# Designing a minibinder against a CGNR zinc finger protein

The target, a zinc finger CGNR domain-containing protein from Actinomycetes: MVAVEFPILGTEPLSVEFANTLYGLGDPVDYLRVPEWIDLWFAETGHRANGAMGEDGERIRALRDAVHAVLSAAVEARPAESGAVQCLNEFAAAAPTVLRLDWAAGAPVSRWMDTVRGPDAVLGRIATCCIELLTGPRAERLRRCPGPGCSMFFVKNHPRRRWCDPSCGHRDRQARYYRRRLARGASR

The starting design, a 66-residue minibinder: SRRSRRRRRIIRELIFRLAEQLLKLIKEYIASKASDGDDFDDFEEELFREKFRKIIERIRRLIKEL

The site combined target helices, bearing Leu40, Glu44 and Arg173, with loops near the N-terminus and around Arg161. The binder had two helices joined by a loop. All structures and changes in binding described here were computed, not measured.

## The binder's first helix and loop

Step 1 made L14V in the first helix and D41I in the loop. The starting design had no reliable pose, so neither old residue had known partners. The bottom line on the pair was predicted binding essentially unaffected. The pose stayed unresolved, and the start remained the running best.

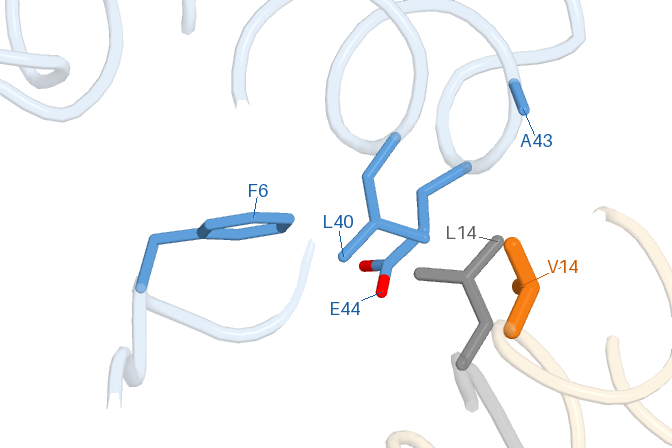
L14V near target Phe6, Leu40, Ala43 and Glu44, with the old side chain gray, the new one orange and target residues blue. Throughout, dashed lines are the polar contacts of just the one model drawn; the text goes by what most predictions agree on, which may be fewer bonds.

Step 2 combined K24H in the first helix with D41E, again with no known contacts to lose. These mutations left predicted binding about as it was. The binder still lacked a dependable placement, and both were dropped.

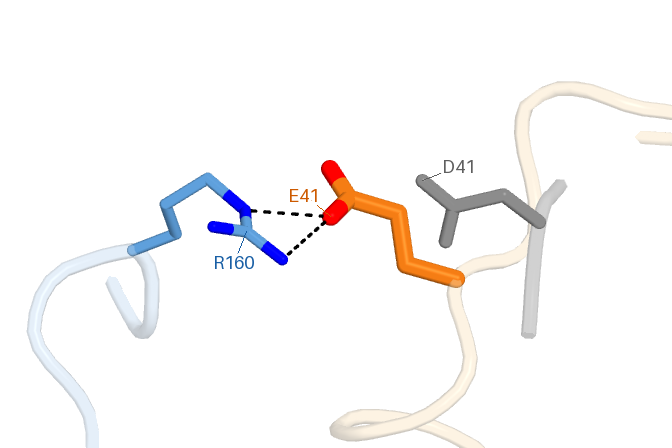
D41E beside target Arg160.

Step 3 reversed a charge at the end of the first helix with D36R, where the aspartate's partners were unknown. Binding-wise, the variant was predicted to be about unchanged. The arginine lay against target Arg173, where like-charge repulsion may have offset any packing benefit. It was not kept.

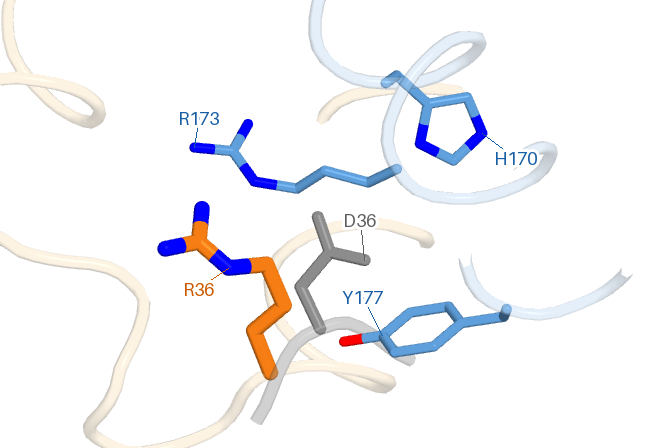
D36R with target His170, Arg173 and Tyr177.

## The second helix and the target's loops

Step 4 tried K51F in the second helix, replacing a lysine with no assignable contacts. Predicted binding trailed that of the running best. With no trustworthy pose, contacts could not explain why, and Lys51 stayed.

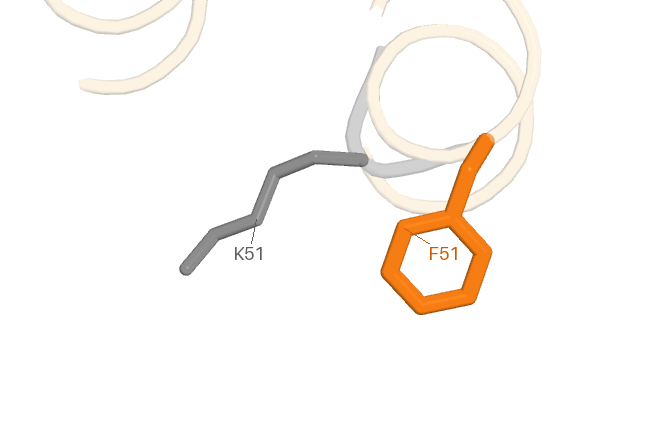
K51F, with the old binder laid onto the new pose and no target residue close enough to draw.

Step 5 made K54N further along that helix, at another lysine without known partners. The bottom line was little change in predicted binding. The asparagine only grazed target Gly10 and Thr11, probably too lightly to matter, and was discarded.

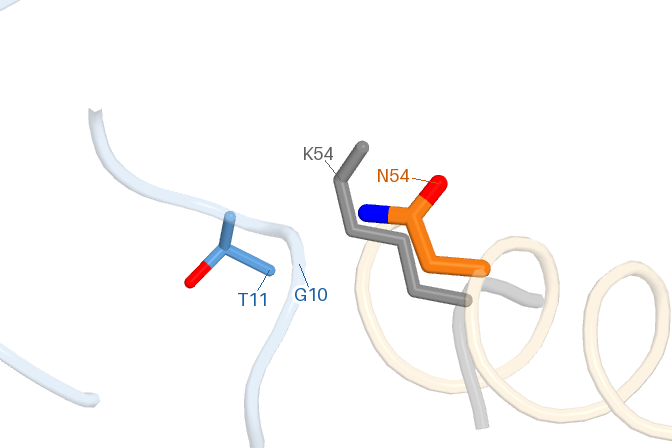
K54N beside target Gly10 and Thr11.

Step 6 paired R7W in the first helix with L47F in the second; neither old residue had defined contacts. These mutations greatly strengthened predicted binding. Trp7 rested on target Ala43, and Phe47 on target Arg161, Asp165 and Pro166. Aromatic rings offer broad surfaces for packing, so they may have anchored both helices, though their shares could not be separated. This became the running best.

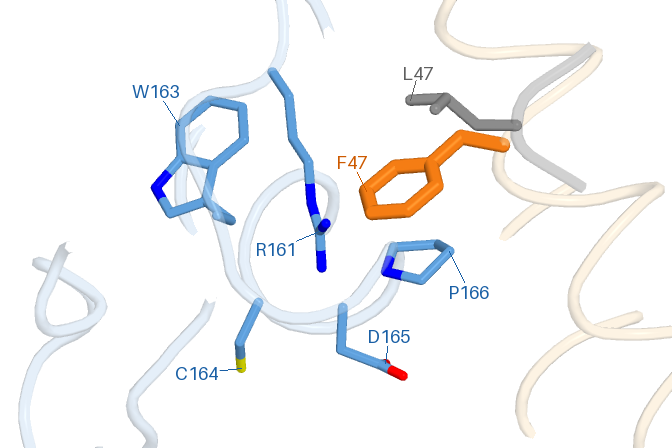
L47F with target Arg161, Trp163, Cys164, Asp165 and Pro166.

## Contacts along the length of the binder

Step 7 combined L14F with the loop mutation F40D. Binder Leu14 had leaned on target Leu40, and binder Phe40 on target Arg173. Binding-wise, the variant was predicted to be severely impaired, and it was rejected. No reliable pose remained. Crowding at position 14 or loss of the ring against Arg173 could have been responsible.

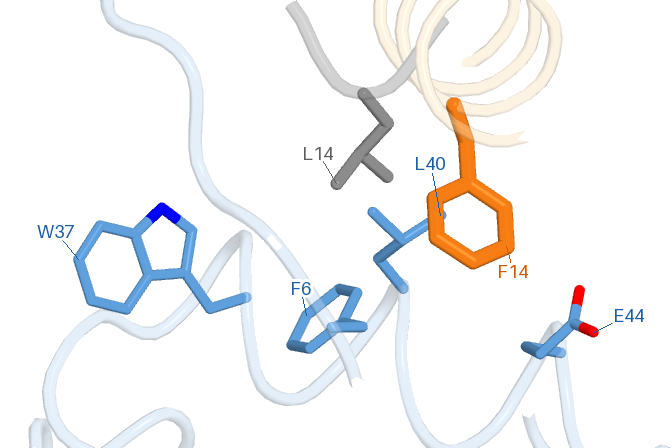
L14F with target Phe6, Trp37, Leu40 and Glu44.

Step 8 made K24R, where the lysine had formed a salt bridge with target Glu5 and sat near the like-charged target Arg171. Predicted binding fell behind that of the running best. The arginine kept the bridge, and binder Asp36 gained one with target Arg173, so the contacts did not account for the decline. Lys24 was retained.

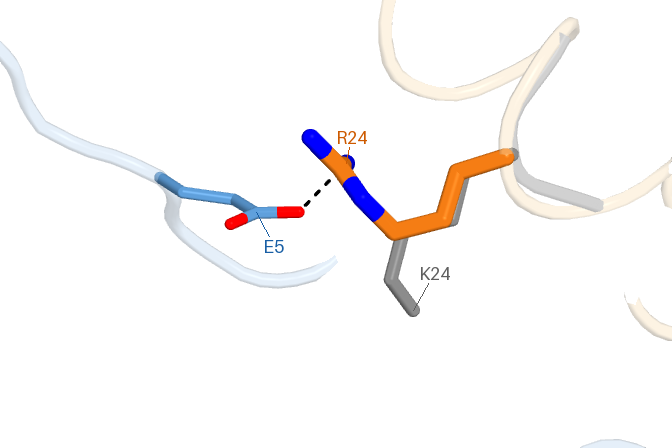
K24R near target Glu5, with the old binder laid onto the new pose.

Step 9 joined I10L in the first helix to R58M in the second. Ile10 had brushed target Leu40, while Arg58 had packed against target Glu44 in a salt bridge. The bottom line was much poorer predicted binding, so neither was kept. The pose became uncertain. Methionine cannot form that bridge, a plausible cause, although I10L may have contributed.

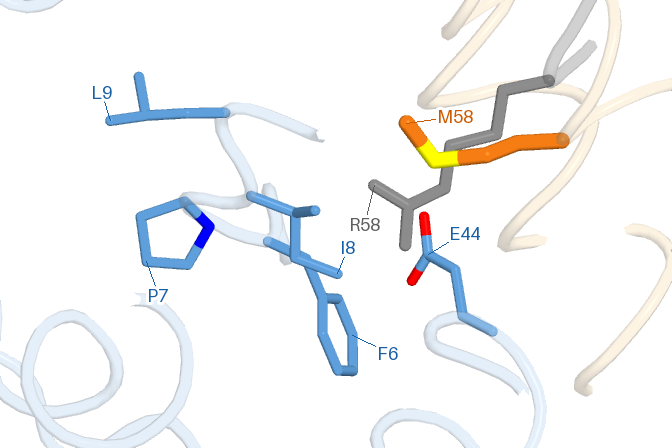
R58M with target Phe6, Pro7, Ile8, Leu9 and Glu44.

Step 10 made R3Q and L25N in the first helix. Arg3 had no stable partner, and Leu25 had just reached target Asp165 and Ser167. These mutations sharply weakened predicted binding and were dropped. Neither new residue held a contact. Binder Glu28 lost its backbone hydrogen bond with target His170 and neared the like-charged Asp165, while binder Ser32 traded target Arg173 for His170. Asparagine suits helices poorly and may have unsettled this stretch, but its role was not isolated.

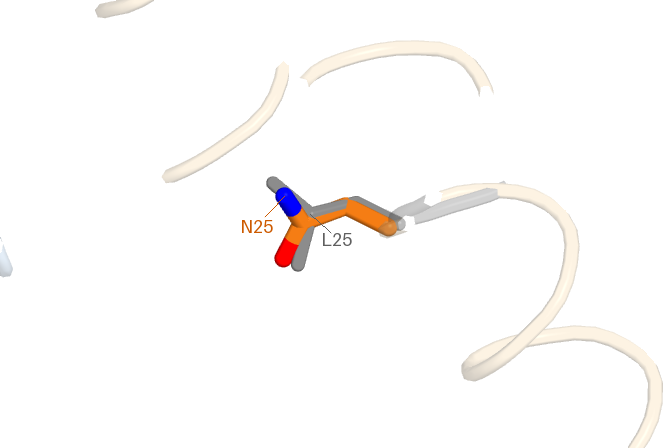
L25N, with the old binder laid onto the new pose and no target residue close enough to draw.

## The first helix near target Val4 and Glu44

Step 11 combined E13A and L14Q. Glu13 had no lasting contact, and Leu14 had rested on target Leu40. Binding-wise, the variant was predicted to be improved, and it became the running best. Ala13 grazed target Ala3. Gln14 packed against target Val4 and Leu40 and hydrogen-bonded to the Val4 backbone and Glu44. The pose shifted, bringing binder Ile10 against target Val2 and Leu40, and binder Leu18 against Glu44. Glutamine probably suited this partly polar patch, though E13A could have helped too.

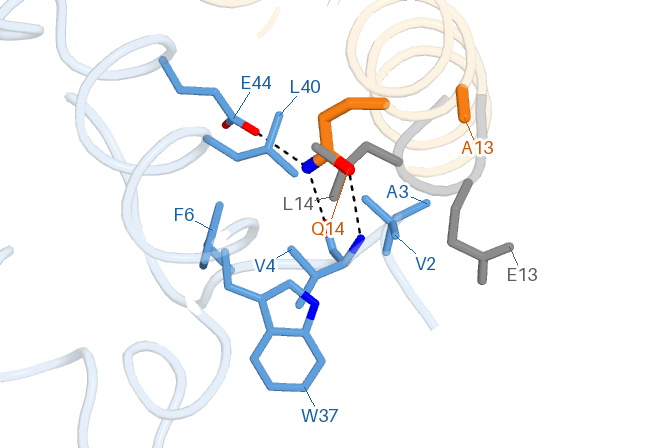
L14Q and E13A with target Val2, Ala3, Val4, Phe6, Trp37, Leu40 and Glu44.

Step 12 made Q14F alone, replacing the glutamine that linked target Val4 and Glu44. Predicted binding trailed far behind that of the running best. The ring touched only target Leu40. The second helix gained contacts with target Pro7 and Ile8, but binder Trp7, Ile10 and Leu18 each lost packing. This suggested that position 14 needed hydrogen bonding more than bulk, and Gln14 stayed.

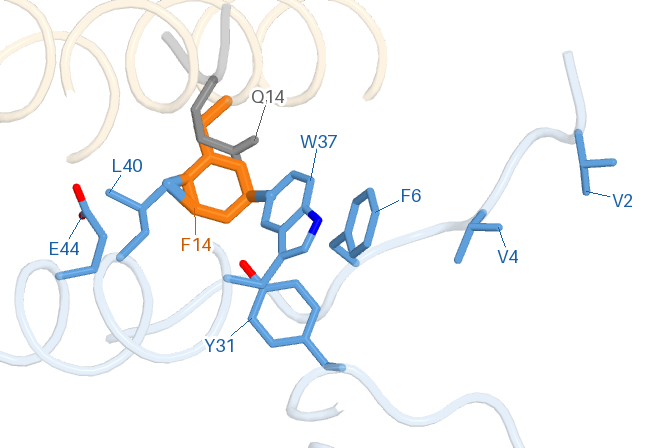
Q14F with target Val2, Val4, Phe6, Tyr31, Trp37, Leu40 and Glu44.

Step 13 paired Q14I with L18I, whose leucine had lain against target Glu44 alongside the hydrogen-bonding Gln14. The bottom line was far poorer predicted binding, and both were rejected. Both isoleucines touched Glu44, and Ile14 also met target Leu40, but the glutamine's hydrogen bonds were gone. As the pose moved, binder Arg6 lost its salt bridge with target Glu36, and Trp7 left target Asp39 and Leu40. This again fitted a polar preference at position 14, although L18I was not tested separately.

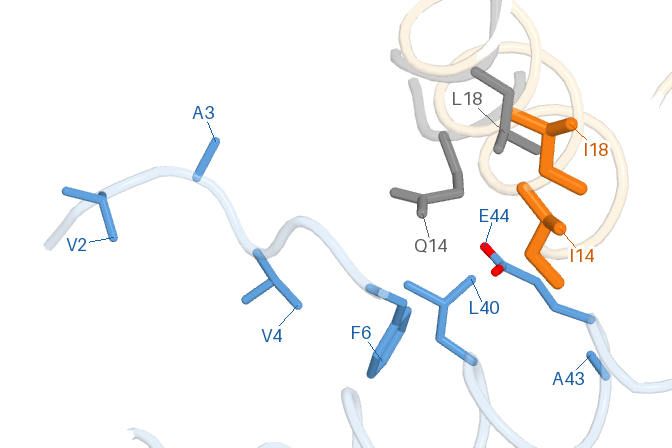
Q14I and L18I with target Val2, Ala3, Val4, Phe6, Leu40, Ala43 and Glu44.

## Around target Ser167 and Gly10

Step 14 tried L25F, at a leucine that by then had no persistent target contact. This mutation left predicted binding roughly as it was. The phenylalanine found no steady partner either, so its extra surface apparently went unused. Leu25 remained.

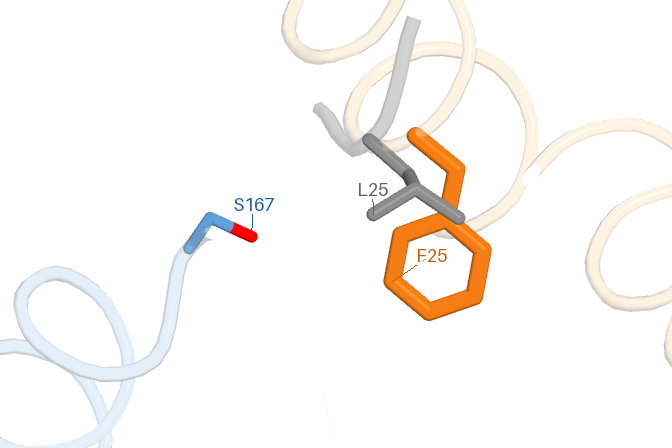
L25F near target Ser167.

Step 15 made K54A, where the lysine had lain against target Gly10. Binding-wise, the variant was predicted to be improved, and it was kept. Alanine preserved that contact. Binder Glu50 and Lys51 reached target Thr11, and Trp7 regained target Ala43, although Lys51 lost a salt bridge with target Asp165. A small, helix-friendly side chain may have let the helix settle against this loop. The earlier K54N, made before the design had a settled pose, was a weak test of that idea.

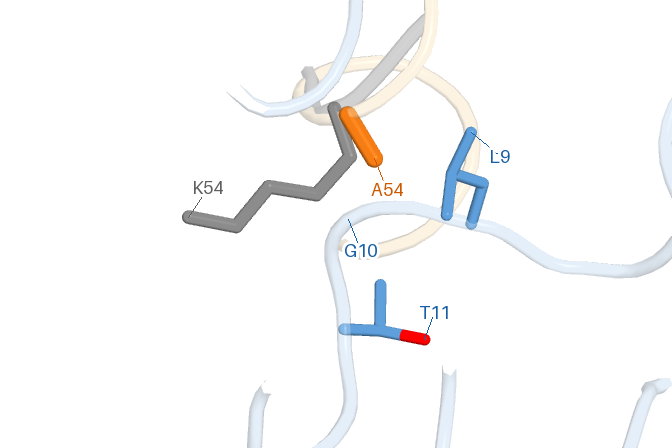
K54A with target Leu9, Gly10 and Thr11.

## The whole interface

The best design carried R7W, E13A, L14Q, L47F and K54A. It had a confidently modelled interface and was predicted to bind far better than the start.

Its sequence: SRRSRRWRRIIRAQIFRLAEQLLKLIKEYIASKASDGDDFDDFEEEFFREKFRAIIERIRRLIKEL

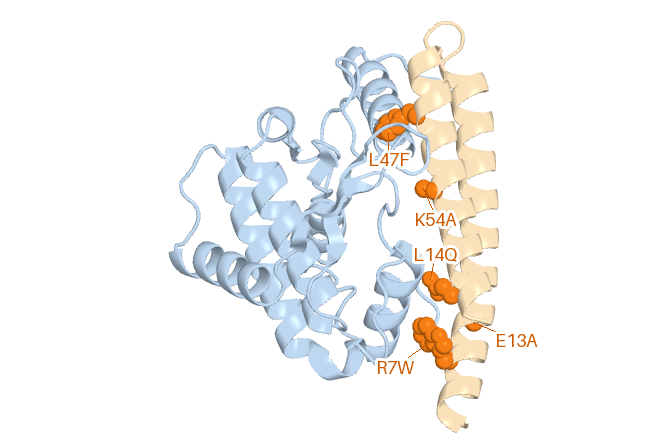
The final complex, with the target pale blue, the binder pale orange and side chains that differ from the start as orange spheres.

The predictions favored aromatic anchors on both binder helices, introduced together: Trp7 against target Asp39, Leu40, Ala43 and Arg48, and Phe47 against target Arg161, Asp165 and Pro166. They favored glutamine at binder position 14, hydrogen-bonding to the target's Val4 backbone and Glu44, and a small alanine at position 54 against target Gly10.

Complementary charges surrounded these anchors in the model. Binder Arg3, Arg6 and Arg58 paired with target Glu55, Glu36 and Glu44 respectively, while binder Asp36 and Glu44 faced target Arg173.

The predictions disfavored phenylalanine in place of binder Gln14, arginine at position 24 and, in the starting design, phenylalanine at position 51. Paired mutations also argued, less directly, against isoleucine at position 14 and against giving up binder Phe40, Arg58 or the hydrophobic side chain at position 25.